Biochemist: The target is the endoribonuclease YbeY from Rickettsia akari: MINVEIIKNYDKWREHKQINKSLIQKITQNILLRFNNFSKIKQFELSMLLTNTAEILTLNKQFRNIEKATNVLAFPSNELNWQDLYSKLEFLGDSDYMHLGDVAFCYEVIYNESCEQQKTFENHFIHLLIHSILHLIGFDHQNDTEAHIMENLEIEILSYFGISSPY

The starting binder is this nanobody: QVQLQESGGGLVQPGGSLRLSCAASGSTFSNFNFGWYRQDPGKGRELVALIIGGGFTLYAGSVKGRFTISRDNAKNTVYLEMSSLKPEDTAVYYCNALVVTENGDFEEFWGQGTQVTVSS

Computed backbone of the complex, before any changes:
Amino acid sequence: MINVEIIKNYDKWREHKQINKSLIQKITQNILLRFNNFSKIKQFELSMLLTNTAEILTLNKQFRNIEKATNVLAFPSNELNWQDLYSKLEFLGDSDYMHLGDVAFCYEVIYNESCEQQKTFENHFIHLLIHSILHLIGFDHQNDTEAHIMENLEIEILSYFGISSPY
Amino acid sequence: QVQLQESGGGLVQPGGSLRLSCAASGSTFSNFNFGWYRQDPGKGRELVALIIGGGFTLYAGSVKGRFTISRDNAKNTVYLEMSSLKPEDTAVYYCNALVVTENGDFEEFWGQGTQVTVSS
């Protein structure tokens, strides 16, 4: 069971009825079910901020000392490693509960990127959501091999939801 | 312009609890994002907790699960509920208020700090 807490601090997000708890739960569950490591955990939590440039600037400045807006910021609650999800058959802890982390999305940056890339806002958001959840569970793109693994997984998940590759 | 005043610090035993308060006066309270920072002598300030807009919260890993930030817009006050306190939590705690202006610049305000000491 995935409990998603959503805070909408920018009214433009309310215009997108498709972007709701049900969508985010479905996508998150699809990702987690791909890895047997999560199979003993009964409840997951995910916190999400749907916001604007001003609040993203605040988060980036306060947490990373970077004075620049970005499309998404992910704050993992756990120190997970993607290699353990592929190369080891370990269940994560004995707990019935896991907080995945926190994710913040910037409406204006996402909107501008969707226009530049000729995508719907919703499809671009879904890609960024998948990307951020993969970060929360330990995926990264520090080198070409890691980037390729992560991008291929994103393409596969997007395809399941009927969205063409962004790459 | 906003002025911030912290209160609620003091001496507490390990495992104890404290509640810090940050009273804000001056400019419109609701426009600001608030944070708590802490500082050991001779070191830089460390972000402890942040509350954005209507209640999105983030915590430093060292305090997650033990500390809770909140705001009360009716009282123009930000709180930090601290539990399961450890000697490592000993520091001066500062309230921070931040807003991004229409020009994209940051307006940032700090309180004077309140001492928290965790010692047996």
């Amino acid at each position: 069971m995935i409990n998603v807490e959503i805070i909408k601090n920018y009214d433009k997000w309310r215009e997108h009825k498709q972007i709701n708890k049900s969508l985010i739960q479905k996508i998150t569950q699809n990702i987690l079910l791909r890895f047997n490591n999560f199979s003993k955990i009964k409840q997951f939590e995910l916190s999400m901020l749907l916001t604007n440039t001003a609040e993203i600037l605040t988060l980036n400045k306060q947490f990373r000392n970077i004075e620049k807006a970005t499309n998404v910021l992910a704050f993992p609650s756990n120190e997970l490693n993607w290699q353990d999800l592929y190369s080891k058959l370990e269940f994560l802890g004995d707990s019935d509960y896991m907080h995945l982390g926190d994710v913040a999305f910037c409406y204006e940056v996402i909107y501008n990127e969707s226009c530049e890339q000729q995508k719907t806002f919703e499809n671009h958001f879904i890609h960024l959501l998948i990307h951020s959840i993969l970060h929360l569970i330990g995926f990264d793109h520090q080198n070409d091999t890691e980037a390729h693994i992560m991008e291929n997984l994103e393409i596969e998940i997007l395809s399941y939801f009927g969205i063409s590759s962004p790459y | 312009q906003v002025q911030l005043q912290e209160s609620g610090g003091g001496l507490v035993q390990p495992g104890g609890s404290l509640r810090l308060s940050c009273a804000a006066s001056g400019s419109t309270f609701s426009n600001f994002n608030f944070g708590w920072y802490r500082q050991d002598p001779g070191k830089g300030r460390e972000l402890v907790a942040l509350i954005i807009g209507g209640g999105f919260t983030l915590y430093a890993g060292s305090v997650k699960g033990r500390f809770t930030i909140s705001r009360d817009n009716a009282k123009n006050t930000v709180y930090l509920e601290m539990s399961s306190l450890k000697p490592e939590d000993t520091a001066v705690y500062y309230c921070n208020a931040l807003v991004v202006t229409e020009n994209g610049d940051f307006e940032e305000f700090w309180g004077q700090g309140t001492q928290v000491t965790v010692s047996s």

How does it sit?

Structural biologist: Every structure and outcome here is computed, and none is measured. Numbering runs sequentially along each chain, without antibody conventions.

The nanobody covers a helix and neighboring strands. In CDR2, Phe56 lies against the target's strand residues Ile7, Met48, Leu49 and Asp102, while Leu58 meets the target's Leu59, Phe63, Phe75 and Asp102. CDR3 follows the helix with Leu98, Val100 and Phe106. The binder's Asn33 hydrogen-bonds to target Thr58, its Tyr37 and Asn96 do so to target Gln62, and its Lys64 forms a salt bridge with target Asp102.

Biochemist: What does p.Gly53Ser + p.Phe56Trp do in CDR2?

Structural biologist: The calculation favors it over the start, making it the running best. Trp56 keeps phenylalanine's partners, adds the target's Leu59 and Phe75, and hydrogen-bonds to target Ser47. The larger ring plausibly fills this mostly hydrophobic patch better. Ser53 has no stable target contact, but this pair alone cannot apportion the credit. Both mutations carry forward.

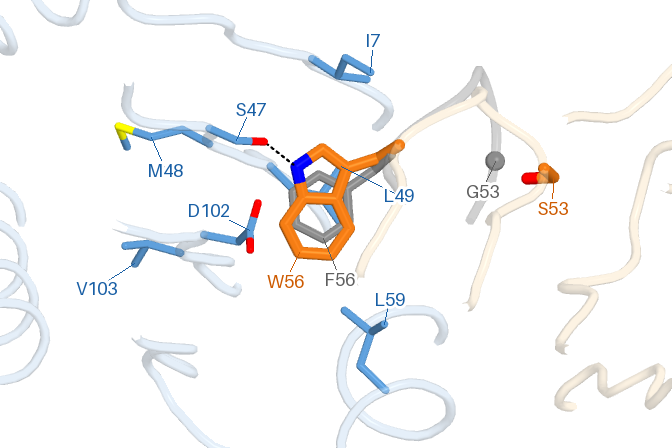
Mutations p.Gly53Ser + p.Phe56Trp near target Ile7, Ser47, Met48 and Leu49, with old side chains gray, new ones orange and target residues blue. Only one of the repeated predictions is pictured each time, with dashes for its possible hydrogen bonds; the text goes by what most predictions agree on, which may be fewer bonds.

Biochemist: And p.Phe106Met, in CDR3?

Structural biologist: That design is disfavored relative to the running best. Phe106 rests on the target's Leu57, Thr58, Lys61 and Glu67, and methionine keeps all but Thr58. A flexible chain probably covers this surface less well than a flat ring.

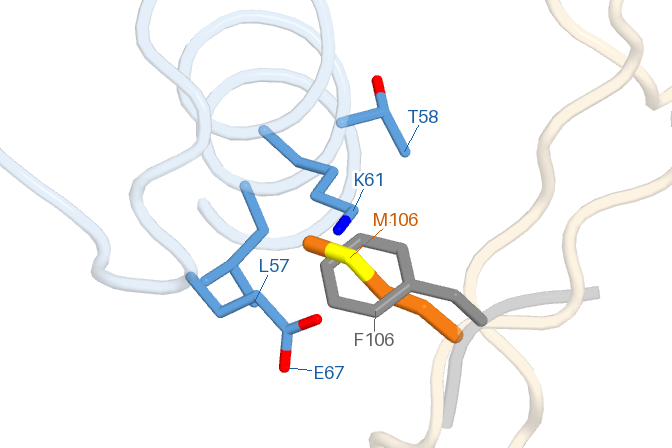
Mutation p.Phe106Met beside target Leu57, Thr58, Lys61 and Glu67.

Biochemist: How about p.Trp56Val + p.Leu98Arg?

Structural biologist: It is strongly disfavored, and no reliable binding arrangement emerges. Valine is much smaller than the ring that spans the strands, and arginine puts a positive charge where leucine touches the target's Thr58, Lys61 and Gln62. Either could be responsible.

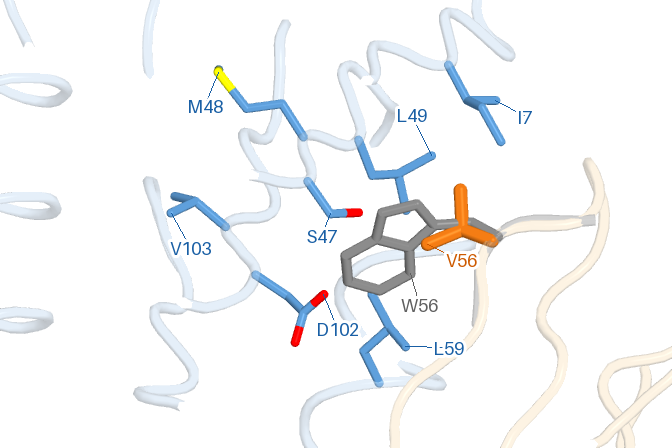
Mutation p.Trp56Val, laid onto the earlier design's pose, near target Ile7, Met48 and Leu49.

Biochemist: What comes of p.Trp56Asn + p.Asn96His?

Structural biologist: The calculation strongly disfavors this pair and cannot place the nanobody with confidence. Asparagine offers a small polar group to the hydrophobic patch that tryptophan covers. In the running best, Asn96 only grazes target Gln62, but a share of the blame for histidine cannot be excluded.

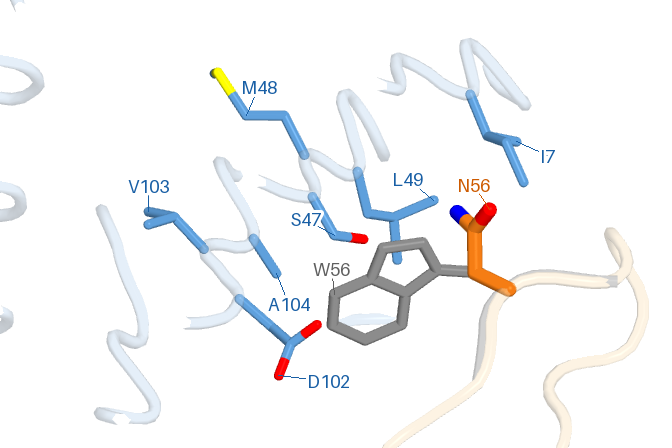
Mutation p.Trp56Asn, laid onto the earlier design's pose, near target Ile7, Ser47, Met48 and Leu49.

Biochemist: What about p.Leu98Thr?

Structural biologist: It is disfavored. Leucine lies against the target helix at Thr58, Lys61 and Gln62, whereas threonine only brushes Thr58 and Gln62. The binder's Val100 also loses target Thr58, and its Phe106 loses target Glu67. Leucine's nonpolar bulk may help seat the whole loop.

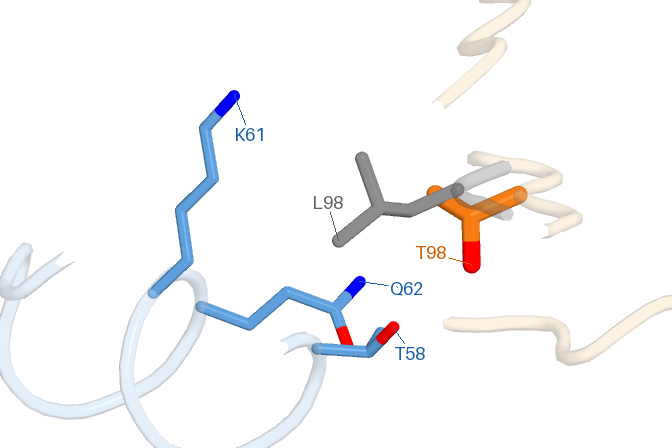
Mutation p.Leu98Thr beside target Thr58, Lys61 and Gln62.

Biochemist: How does p.Asn33Leu + p.Phe106Tyr fare?

Structural biologist: It is heavily disfavored, with no dependable model of the complex. In the running best, Asn33 of CDR1 hydrogen-bonds to the target's Glu55 and Thr58, which a leucine side chain cannot do. Tyrosine adds a hydroxyl to the CDR3 ring, and the two effects cannot be separated.

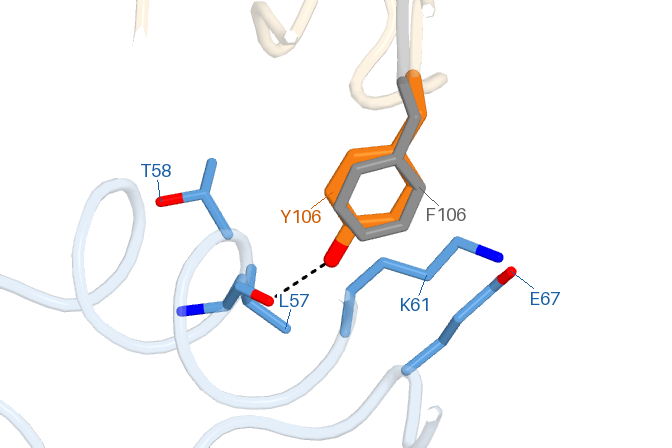
Mutation p.Phe106Tyr near target Leu57, Thr58, Lys61 and Glu67.

Biochemist: And p.Leu98Gln?

Structural biologist: The calculation disfavors it by a wide margin. Glutamine gains a hydrogen bond to target Gln62 but gives up leucine's contacts with Thr58 and Lys61. The binder's Val100 comes away from target Thr58, and its Phe106 from target Leu57. A polar bond apparently cannot replace the nonpolar fit along this helix.

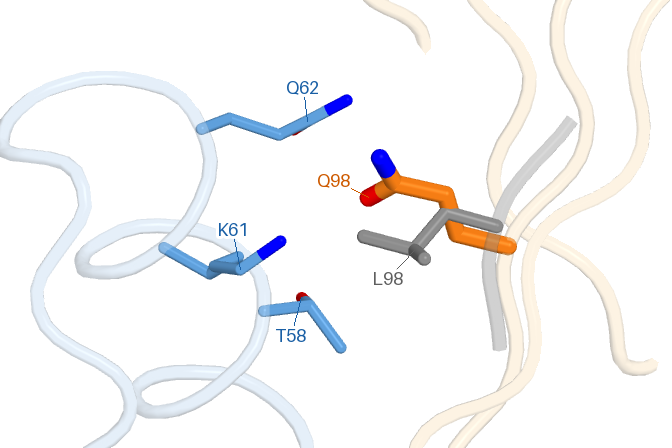
Mutation p.Leu98Gln beside target Thr58, Lys61 and Gln62.

Biochemist: What happens with p.Asn33Gln + p.Leu58Tyr?

Structural biologist: This design is strongly disfavored. The longer Gln33 keeps the hydrogen bond to target Thr58 but loses the one to Glu55. Tyr58 retains leucine's contacts with the target's Phe63 and Phe75 but not Asp102, and the binder's Trp56 loses target Met48. Both mutations may contribute.

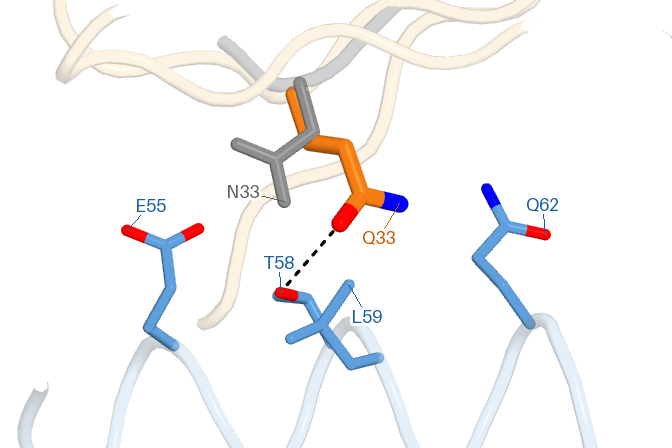
Mutation p.Asn33Gln near target Glu55, Thr58, Leu59 and Gln62.

Biochemist: And p.Leu58Phe by itself?

Structural biologist: Against the running best, it is disfavored. Like tyrosine, phenylalanine touches the target's Phe63 and Phe75 and loses Asp102, and again the binder's Trp56 parts from target Met48. I infer that an aromatic ring here is too bulky to let the nearby tryptophan settle fully.

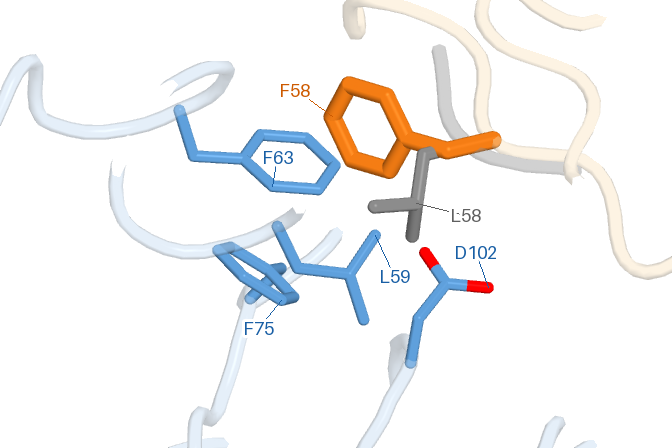
Mutation p.Leu58Phe near target Leu59, Phe63, Phe75 and Asp102.

Biochemist: What does p.Trp56Phe show, with the binder's Ser53 kept?

Structural biologist: The calculation disfavors the reversal. Phenylalanine still touches the target's Ile7, Ser47, Met48 and Leu49, but loses Leu59, Phe75, Asp102 and the hydrogen bond to Ser47. The binder's Asn33 also loses its bond to target Glu55, while Ser53 gains a backbone hydrogen bond with target Asn9. This isolates tryptophan as a real contributor in the predictions.

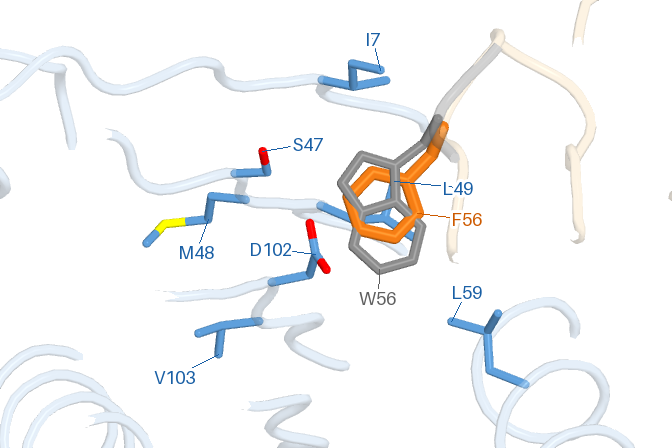
Mutation p.Trp56Phe near target Ile7, Ser47, Met48, Leu49, Leu59 and Asp102.

Biochemist: How about p.Trp56Ile?

Structural biologist: It is strongly disfavored, and the nanobody finds no convincing placement. Isoleucine is hydrophobic, but lacks tryptophan's broad face and hydrogen-bond donor. Since nothing else changes, hydrophobicity alone seems insufficient for this patch.

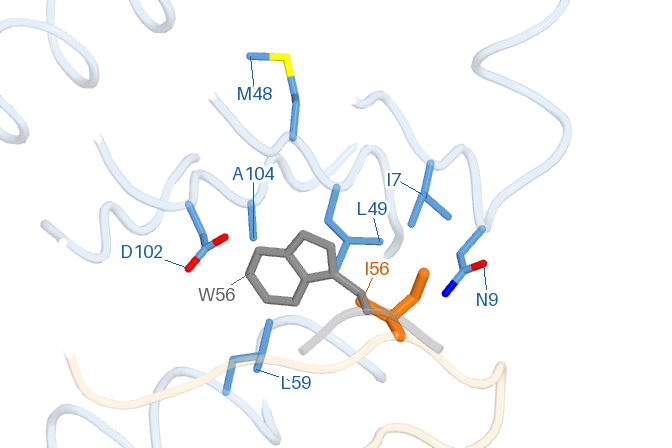
Mutation p.Trp56Ile near target Ile7, Met48, Leu49 and Leu59.

Biochemist: What is the result for p.Ile52Arg + p.Trp56Tyr?

Structural biologist: The pair is sharply disfavored, leaving no trustworthy pose. Ile52 of CDR2 ordinarily touches the target's Leu49 and Glu55. Arginine might pair with that glutamate, but would bring a long, charged chain beside the leucine. Tyrosine also has a smaller ring system than tryptophan, so neither mutation can be singled out.

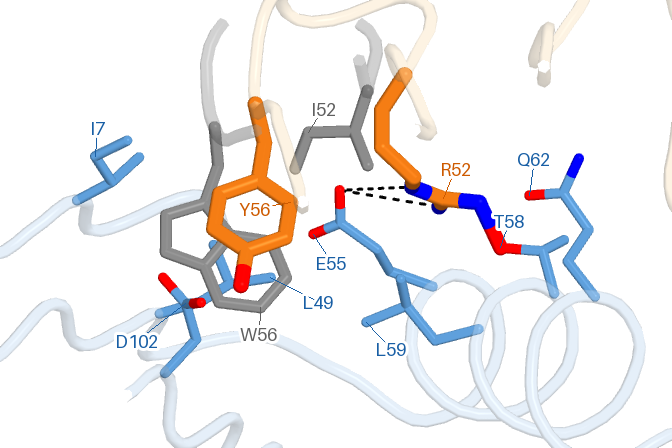
Mutations p.Ile52Arg + p.Trp56Tyr near target Ile7, Leu49, Glu55 and Leu59.

Biochemist: And p.Asn33Phe + p.Leu58Tyr?

Structural biologist: The calculation strongly disfavors it, and there are no reliable new contacts to read. Phenylalanine cannot make asparagine's hydrogen bonds to the target's Glu55 and Thr58, and tyrosine again puts a ring at binder position 58. Both are plausible liabilities.

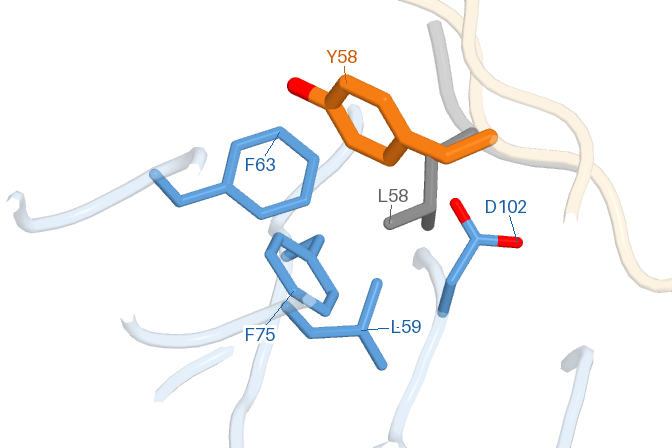
Mutation p.Leu58Tyr near target Leu59, Phe63, Phe75 and Asp102.

Biochemist: What does p.Leu58Pro do?

Structural biologist: It is favored by the calculation and becomes the running best. Proline gives up target Phe63 but keeps Phe75 and Asp102. The binder's Trp56 now also reaches the target's Val103 and Ala104, and its Leu50 reaches target Phe75, although its Lys64 loses a hydrogen bond to target Ser77. A compact residue may let CDR2 nestle closer, consistent with the poorer results for aromatic rings here.

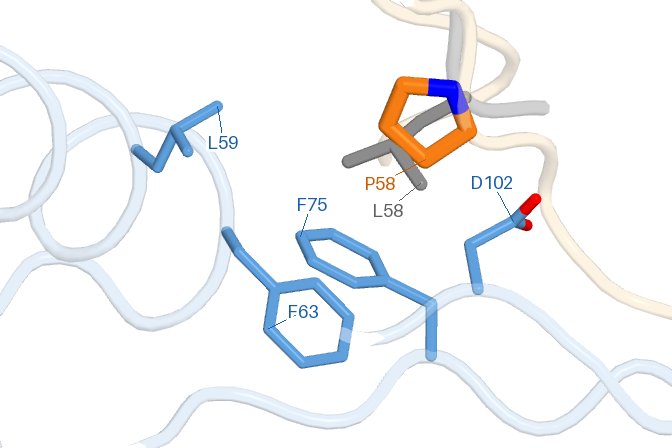
Mutation p.Leu58Pro near target Leu59, Phe63, Phe75 and Asp102.

Biochemist: And p.Gly54Glu, added to that design?

Structural biologist: The calculation favors it, so it carries forward as the running best. This CDR2 glycine only skims target Ile7, whereas glutamate lies against target Asn9 and hydrogen-bonds to it. However, it sits near the like-charged target Glu55, and the binder's Lys64 loses its salt bridge to target Asp102. The new interaction presumably outweighs those costs.

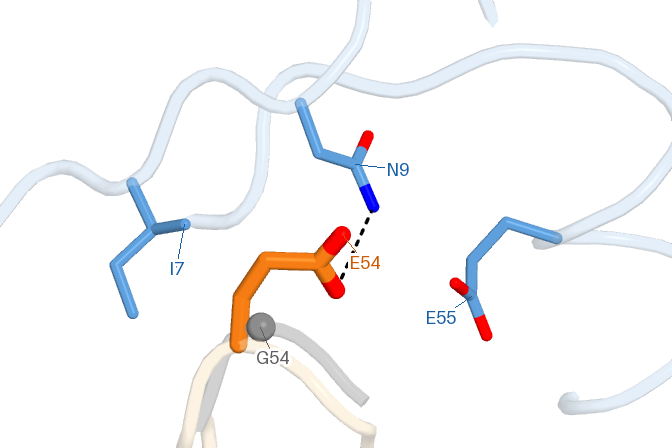
Mutation p.Gly54Glu near target Ile7, Asn9 and Glu55.

Biochemist: Which design comes out best overall?

Structural biologist: The one carrying p.Gly53Ser + p.Gly54Glu + p.Phe56Trp + p.Leu58Pro, all in CDR2. It is strongly favored over the start, and its interface is predicted with confidence.

Its sequence is: QVQLQESGGGLVQPGGSLRLSCAASGSTFSNFNFGWYRQDPGKGRELVALIISEGWTPYAGSVKGRFTISRDNAKNTVYLEMSSLKPEDTAVYYCNALVVTENGDFEEFWGQGTQVTVSS

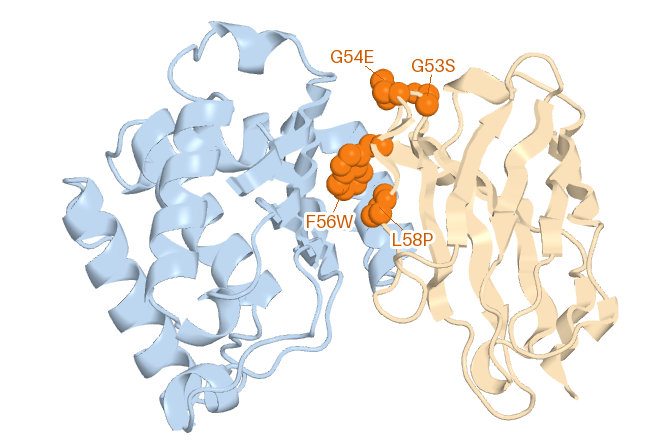
The whole final complex, with the target pale blue, the binder pale orange and side chains that differ from the start as orange spheres.

Biochemist: So what does this target want from a binder?

Structural biologist: The predictions favor tryptophan at binder position 56, spread across the target's strands and hydrogen-bonded to Ser47. They favor compact proline at binder position 58, against target Phe75 and Asp102, and glutamate at binder position 54, reaching target Asn9. Ser53 has no demonstrated benefit of its own.

Along the target helix, they favor keeping the binder's nonpolar Leu98 and aromatic Phe106. The binder's Asn33 supplies a hydrogen bond to target Glu55 and looks worth keeping, though it is only ever changed alongside another residue. Its Tyr37 and Asn96 hydrogen-bond to target Gln62, while Leu47, Leu50, Ile52 and Val100 complete the binder's nonpolar surface.

On the binder, the predictions argue against smaller side chains at 56, aromatic rings at 58, polar replacements at 98 and methionine at 106. They also caution against trading a good nonpolar fit for a hydrogen bond.